Designing a nanobody against a DUF3263 protein from Kocuria

A tyrosine stands out on the helical surface of this target, a DUF3263 domain-containing protein from Kocuria, amid leucines, acidic side chains, a histidine and a cysteine. The binder is a nanobody. Its structures, and every change in binding described here, come from prediction and not from experiment.

Target sequence: MSAPTTTAHHGALRFGLPPDEAFPAELRALSMTELQVLHSRMCRQLDQEYLTAPYGPHPCTTGRLQDVLGELDAREGA

Starting nanobody: DVQLQESGGGLVQAGGSLRLSCAASGSISKLSQMGWWRQAPGKEREFVARIISEDDTLLADSVKGRFTISIDSAENTLALQMNRLKPEDTAVYYCFAIGRRDYWGQGTQVTVSS

Predicted structure:
Amino acid sequence: MSAPTTTAHHGALRFGLPPDEAFPAELRALSMTELQVLHSRMCRQLDQEYLTAPYGPHPCTTGRLQDVLGELDAREGA
Amino acid sequence: DVQLQESGGGLVQAGGSLRLSCAASGSISKLSQMGWWRQAPGKEREFVARIISEDDTLLADSVKGRFTISIDSAENTLALQMNRLKPEDTAVYYCFAIGRRDYWGQGTQVTVSS
Repeated sequence: MSAPTTTAHHGALRFGLPPDEAFPAELRALSMTELQVLHSRMCRQLDQEYLTAPYGPHPCTTGRLQDVLGELDAREGA
Repeated sequence: DVQLQESGGGLVQAGGSLRLSCAASGSISKLSQMGWWRQAPGKEREFVARIISEDDTLLADSVKGRFTISIDSAENTLALQMNRLKPEDTAVYYCFAIGRRDYWGQGTQVTVSS
């Protein structure tokens, strides 16, 4: 058992998360570090869609980012 | 909730400059990013710029080198400095912010005459 979820995925901070890639089913199960990595990936995905999508970001991307921010906010308010 | 109010629009001749402002109030500490979209008559909305931090900004290719996005955190005010304006920059400019939901201002008209 040698696969820490957050450290092994730091390279993903610079890459987006396209709508067809898996998204965690339970955000509450993620560590704060995993959530922050996911937030960064969603911001990078939004960047790609801002620059390439003539009609605006994909609704899946905006919804996923909102879910991540909601979970981050819930933890900070606790 | 977050409230956004744009200002600074108007009529300017080509080659001129304008500075748009967007005042943000409410739960602004939870925002992930702020920025600007624009919509010209008869066209779809177009991304202009977004800012996450003073070191993390993004501008559309059509405005790079002419527009600058910044934020005054002491006044919670987003700014868009628009230089060397062209007639194709004519549009309603909308401030946006992203947090638990998308927040939008009411828009401010920018008209660039030739």

Residues are numbered sequentially along each chain, without an antibody numbering scheme. That tyrosine is the target's Tyr50, and the nanobody initially surrounds it with Gln33, Trp37, Phe47, Arg50 and Phe96. Each variant is made from, and compared with, the best design so far, called the incumbent.

1. What happens when the nanobody takes Ser32 to Arg in CDR1 and Arg100 to Val in CDR3? Predicted binding is greatly reduced. Ser32 hydrogen-bonds to the target's His39 and rests on its Leu69, while Arg100 lies against its Asp73. The variant has no reliable docked structure, so neither edit can be singled out.

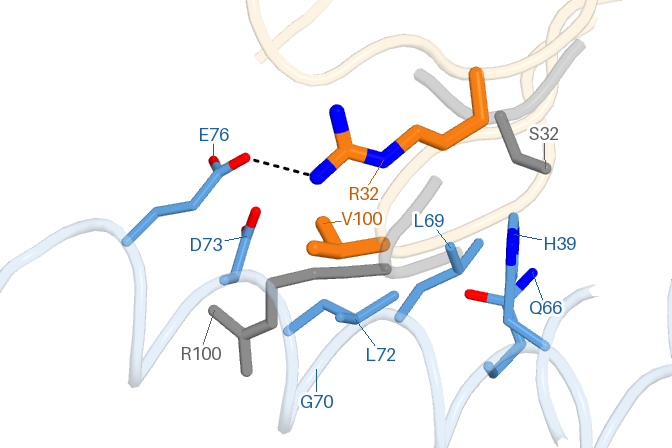
Ser32 to Arg and Arg100 to Val near the target's His39, Leu69 and Asp73, with old side chains gray, new ones orange and target residues blue. These views use one predicted model apiece and draw its polar contacts as dashes; the discussion ignores those that don't recur across predictions.

2. How does Gln33 to Val, in CDR1, fare alone? Predicted affinity is far lower. The glutamine both packs against and hydrogen-bonds to the target's Tyr50. Valine is shorter and has no polar group, which may explain why no dependable binding geometry emerges.

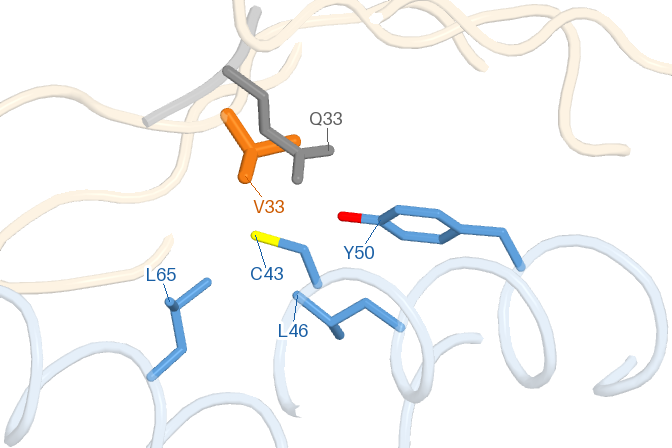
Gln33 to Val beside the target's Cys43, Leu46, Tyr50 and Leu65.

3. What of two aromatics, Arg50 to Trp in CDR2 and Arg100 to Tyr? The variant is predicted to bind much more weakly. The nanobody's Arg50 forms a salt bridge with the target's Asp47, and Arg100 contacts the target's Asp73. Both positive charges disappear from an acidic surface, a plausible cost, though the new rings cannot be placed with confidence.

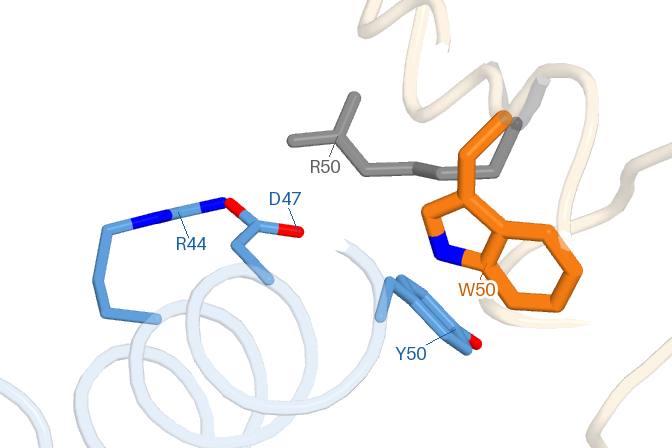
Arg50 to Trp near the target's Arg44, Asp47 and Tyr50, with the variant overlaid on the earlier pose.

4. Suppose CDR3 receives Phe96 to Pro and Ile98 to Glu? Predicted binding is sharply reduced, and the docking becomes uncertain. Phe96 leans on the target's Tyr50, and Ile98 on its Leu65. Proline could distort the backbone, and glutamate would bring charge to a hydrophobic contact; either might be responsible.

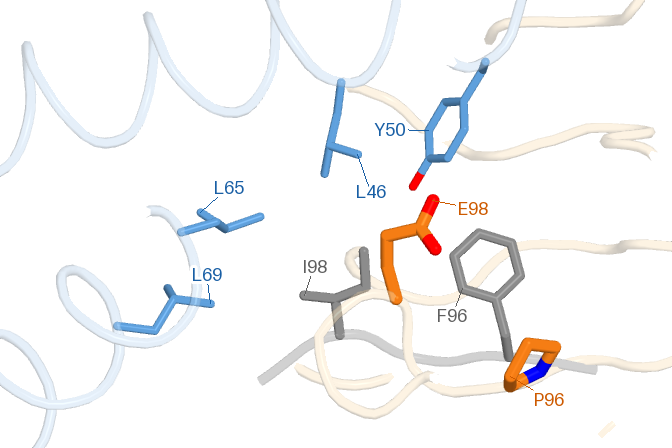
Phe96 to Pro and Ile98 to Glu near the target's Tyr50 and Leu65, with the variant overlaid on the earlier pose.

5. What follows from Arg50 to Val and Asp56 to Gln in CDR2, with Asp102 to Asn in CDR3? Predicted affinity is much lower. In the incumbent these residues bridge to the target's Asp47 and Arg44 and hydrogen-bond to its Gln66, respectively. Neutral replacements cannot make salt bridges, but with no trustworthy structure their separate costs are unknown.

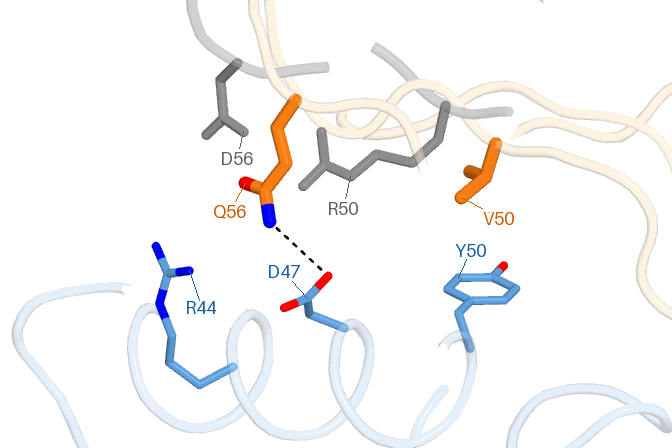
Arg50 to Val and Asp56 to Gln beside the target's Arg44, Asp47 and Tyr50.

6. And Arg50 to Ile, paired with Arg101 to Thr in CDR3? The nanobody is predicted to bind far more weakly, with no settled orientation. Arg101 only grazes the target's Gln66, so suspicion falls on the lost pairing with the target's Asp47, although this variant cannot prove it.

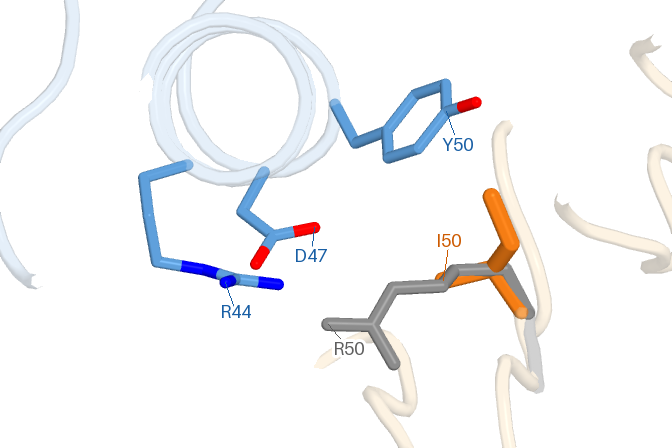
Arg50 to Ile near the target's Arg44, Asp47 and Tyr50, with the variant overlaid on the earlier pose.

7. What does Arg50 to Val do by itself? Predicted binding is greatly reduced. Valine still packs on the target's Tyr50 and removes a like charge near its Arg44, but the salt bridge to its Asp47 is gone. Elsewhere, the nanobody's Lys30, Ser32 and Trp37 lose packing against the target's Asp73, Leu69 and Pro57. The bridge apparently outweighs the repulsion and may help seat the whole nanobody.

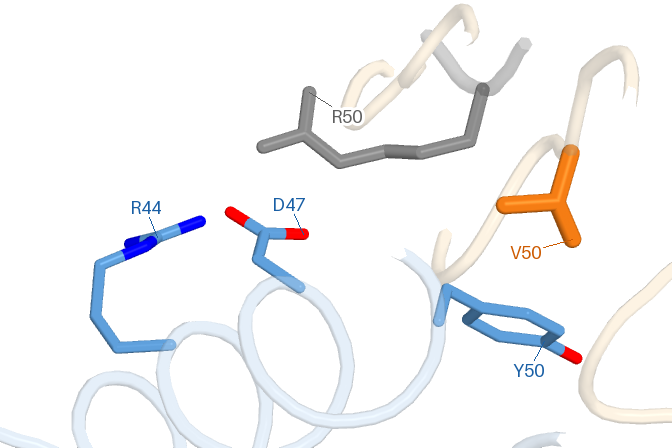
Arg50 to Val beside the target's Arg44, Asp47 and Tyr50.

8. How does the interface respond to Ile98 to Phe? Predicted affinity is far lower. Isoleucine sits against the target's Leu65, whereas the phenylalanine variant finds no convincing fit. Both side chains are hydrophobic, so the larger, flatter shape is the likely difficulty.

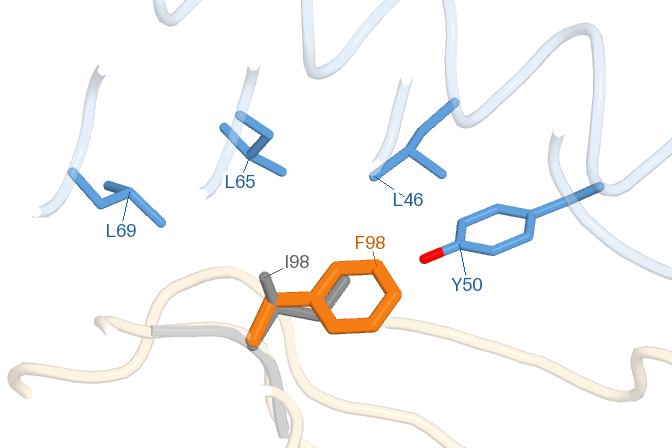
Ile98 to Phe near the target's Leu46, Tyr50 and Leu65, with the variant overlaid on the earlier pose.

9. What about Gln33 to Tyr? Predicted binding is improved, and this variant becomes the incumbent. Glutamine engaged only the target's Tyr50; tyrosine packs against Cys43, Leu46, Asp47 and Tyr50, and hydrogen-bonds to the side chain and backbone of Asp47. A ring with a polar tip seems to suit this hydrophobic patch with its acidic edge. That apparently repays the packing lost by the nanobody's Trp37, Glu44 and Arg50 on the target's Pro57, Tyr55 and Tyr50.

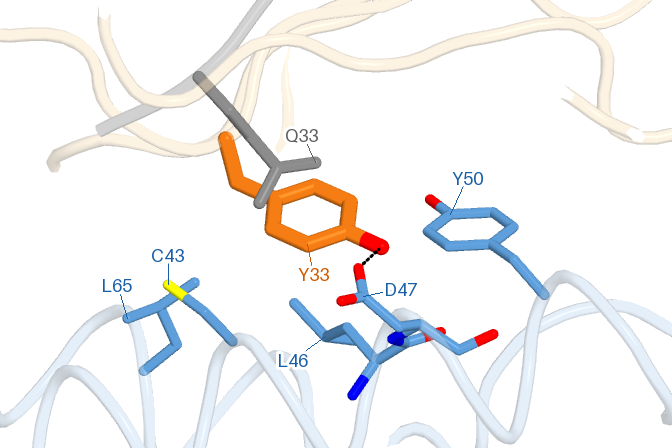
Gln33 to Tyr among the target's Cys43, Leu46, Asp47, Tyr50 and Leu65.

10. Where do Tyr33 to Val, Asp56 to Asn and Asp102 to Trp lead? The variant is predicted to bind much more weakly and cannot be docked reliably. It gives up the tyrosine reaching the target's Asp47, the charge paired with its Arg44, and the aspartate bonded to its Gln66. Valine at 33 was costly alone, so it may account for much of this.

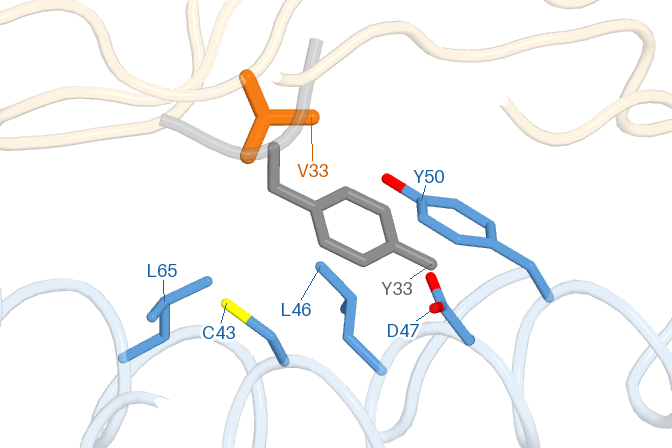
Tyr33 to Val beside the target's Cys43, Leu46, Asp47 and Tyr50.

11. What comes of Leu31 to Trp in CDR1 with Ser53 to Asn in CDR2? Predicted affinity is higher, and both edits are carried forward. Leu31 had no lasting contact, but Trp31 lies against the target's Gln36, His39, Leu69, Leu72 and Glu76. Its side chain hydrogen-bonds to Glu76, and its backbone to His39, although the nanobody's Tyr33 stops packing on the target's Asp47. Position 53 makes no persistent contact before or after, so the broad indole is the probable source of the gain, though it is not tested alone.

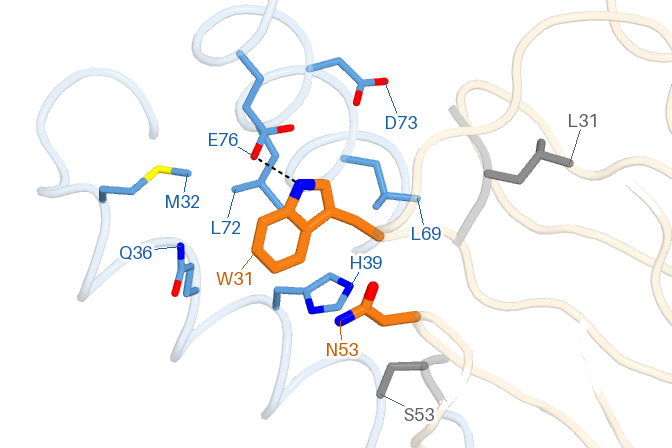
Leu31 to Trp and Ser53 to Asn, with the target's Gln36, His39, Leu72 and Glu76 and the old binder overlaid on the new pose.

12. What is the effect of Tyr33 to Phe, which removes just a hydroxyl? Predicted binding is reduced. The ring keeps the incumbent's packing on the target's Cys43, Leu46, Tyr50 and Leu65, but the hydrogen bonds to Asp47 vanish. This clean comparison suggests that the hydroxyl contributes in its own right.

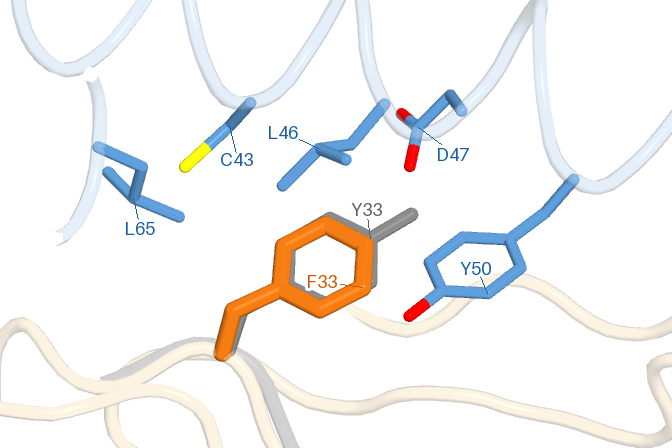
Tyr33 to Phe among the target's Cys43, Leu46, Asp47, Tyr50 and Leu65.

13. How do Arg50 to Tyr and Asp102 to Asn fare together? Predicted affinity is far lower, and no reliable complex emerges. Tyrosine could offer the target's Asp47 a hydrogen bond, but cannot replace arginine's charge. Asparagine might preserve the bond to the target's Gln66, so position 50 is the likelier cause.

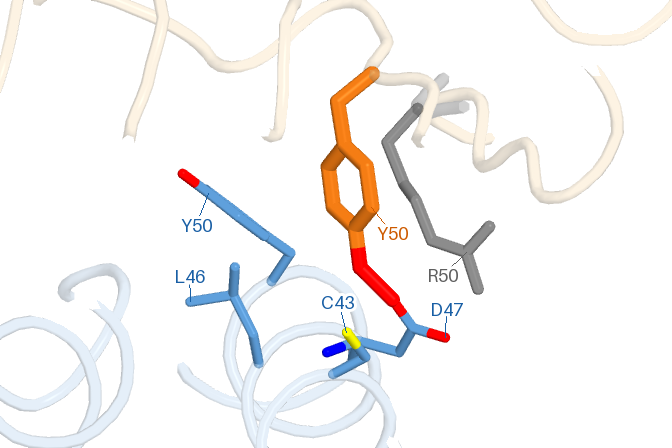
Arg50 to Tyr beside the target's Cys43, Leu46, Asp47 and Tyr50.

14. Now take Tyr33 to Met, Ile52 to Val in CDR2, and Asp102 to Pro: what results? The variant is predicted to bind far more weakly. Methionine packs on the target's Cys43, Leu46 and Tyr50 but loses Leu65 and the bonds to Asp47. Val52 keeps isoleucine's contact with the target's Cys43, while Pro102 merely brushes Gln66, where aspartate made a hydrogen bond. The nanobody gains a salt bridge from Lys30 to the target's Glu76 and packing of Trp31 on the target's Met32, apparently too little to compensate.

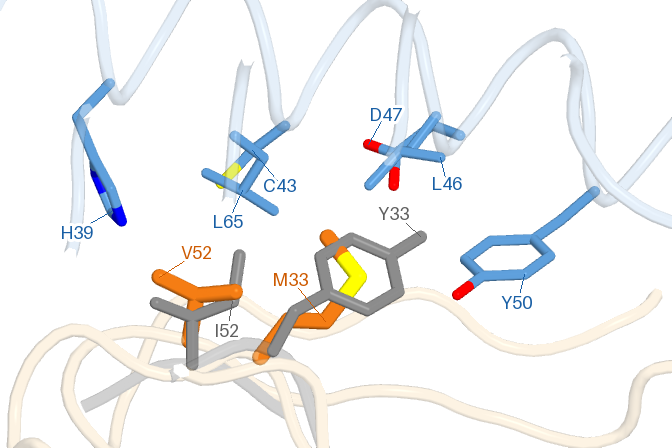
Tyr33 to Met and Ile52 to Val near the target's Cys43, Leu46, Asp47 and Tyr50.

15. What happens with Ser29 to Pro and Ser32 to Arg in CDR1, plus Arg50 to Gly? Predicted binding is greatly reduced. In the incumbent, Ser29 hydrogen-bonds to the target's Asp73, Ser32 only skims its Leu69, and Arg50 pairs with its Asp47. Proline and glycine cannot supply those polar bonds and may alter the backbone, but the modelled complex is too uncertain to apportion the loss.

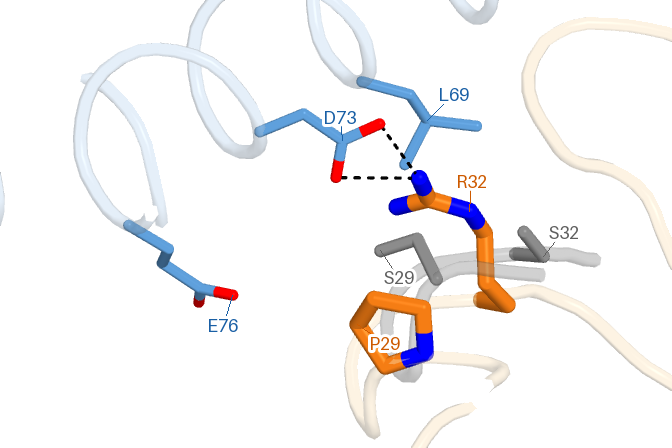
Ser29 to Pro and Ser32 to Arg near the target's Leu69, Asp73 and Glu76.

16. What does an isomer swap, Ile98 to Leu, bring? Predicted affinity is lower. Isoleucine now contacts the target's Leu46 and Leu65; leucine keeps only Leu65, and the nanobody's Trp31 slips off the target's Leu69. Since size is unchanged, the position of the branch seems to matter, in keeping with the shape sensitivity seen with phenylalanine.

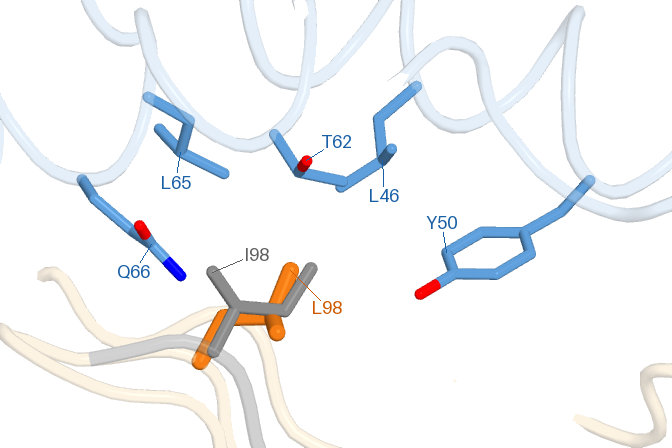
Ile98 to Leu beside the target's Leu46, Tyr50 and Leu65.

17. What about Tyr33 to Glu with two CDR2 edits, Ile52 to Val and Leu58 to Trp? Predicted binding is sharply reduced. Glu33 packs on and hydrogen-bonds to the target's Tyr50, but leaves Cys43, Leu46 and Leu65 and puts negative charge beside Asp47, a likely penalty. Val52 retains the contact with the target's Cys43, and Trp58 those with its Asp47 and Leu51. The nanobody's Lys30 and Trp31 again pick up the target's Glu76 and Met32, while Trp31 and Phe47 lose its Leu69 and Leu51.

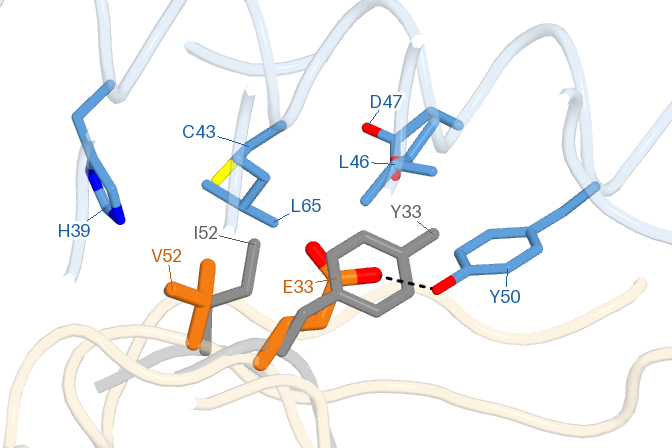
Tyr33 to Glu and Ile52 to Val near the target's Cys43, Leu46, Asp47 and Tyr50.

18. How does the combination of Arg50 to Tyr, Ile98 to Met and Asp102 to Tyr perform? It is predicted to bind much more weakly, without a credible docked position. The original residues provide the salt bridge to the target's Asp47, packing on its Leu46 and Leu65, and the hydrogen bond to its Gln66. Positions 50 and 98 have each proved sensitive alone, so the loss may have several causes.

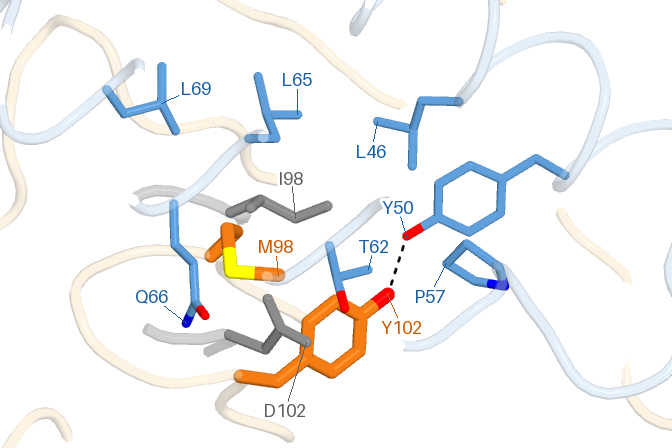
Ile98 to Met and Asp102 to Tyr near the target's Leu46, Leu65 and Gln66.

19. What follows from Ser32 to Tyr, Phe96 to Ser and Arg100 to Ala? Predicted binding is improved, and all three edits are kept. Where serine scarcely reached the target's Leu69, Tyr32 packs on Leu69 and Asp73 and hydrogen-bonds to Asp73. Ser96 gives up phenylalanine's contact with the target's Tyr50. Arg100 had only brushed the target's Gln66, and Ala100 lightly touches Gln66, Leu69, Gly70 and Asp73. The nanobody also loses Ser29's bond to the target's Asp73, Trp31's packing on Leu69, and Tyr33's bond to the Asp47 backbone. Tyr32 plausibly drives the gain, perhaps with room made by alanine, but no variant separates the edits.

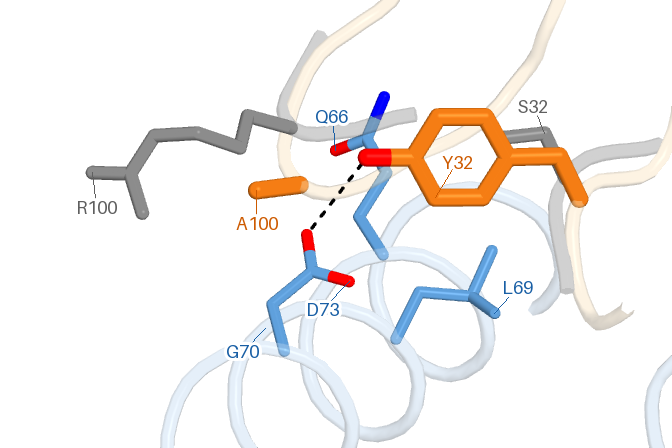
Ser32 to Tyr and Arg100 to Ala beside the target's Gln66, Leu69, Gly70 and Asp73.

This incumbent is the best design overall, with a confidently modelled interface and far higher predicted affinity than the start. It carries Leu31 to Trp, Ser32 to Tyr, Gln33 to Tyr, Ser53 to Asn, Phe96 to Ser and Arg100 to Ala.

Final nanobody: DVQLQESGGGLVQAGGSLRLSCAASGSISKWYYMGWWRQAPGKEREFVARIINEDDTLLADSVKGRFTISIDSAENTLALQMNRLKPEDTAVYYCSAIGARDYWGQGTQVTVSS

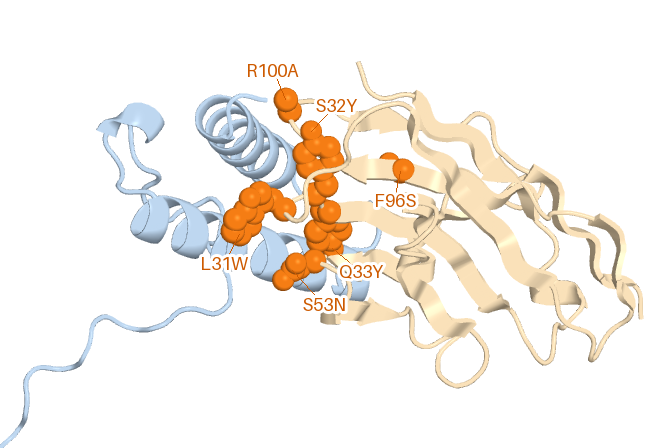
The final complex, with the target pale blue, the binder pale orange and the side chains that differ from the start as orange spheres.

What, then, does this target want? The predictions favor aromatic side chains in CDR1 that pack against its helices while hydrogen-bonding to an acidic residue. The nanobody's Trp31 covers the target's Gln36, His39 and Leu72 and bonds to Glu76; Tyr32 covers Leu69 and bonds to Asp73; Tyr33 fills the patch around Cys43, Leu46, Tyr50 and Leu65 and bonds to Asp47. Of these, only position 33 is tested alone.

They also favor keeping the nanobody's Arg50 paired with the target's Asp47, and its Ile98 against the target's Leu65. In support, the nanobody's Trp37 and Phe47 pack on the target's Tyr50, Ile52 on Cys43, and Leu58 on Asp47 and Leu51, while Asp102 bonds to Gln66. Small residues are tolerated at 96 and 100, at least alongside Tyr32. The predictions argue against removing the positive charge at nanobody position 50, reshaping the isoleucine at 98, or giving position 33 a side chain that is short, acidic or missing the tyrosine's hydroxyl.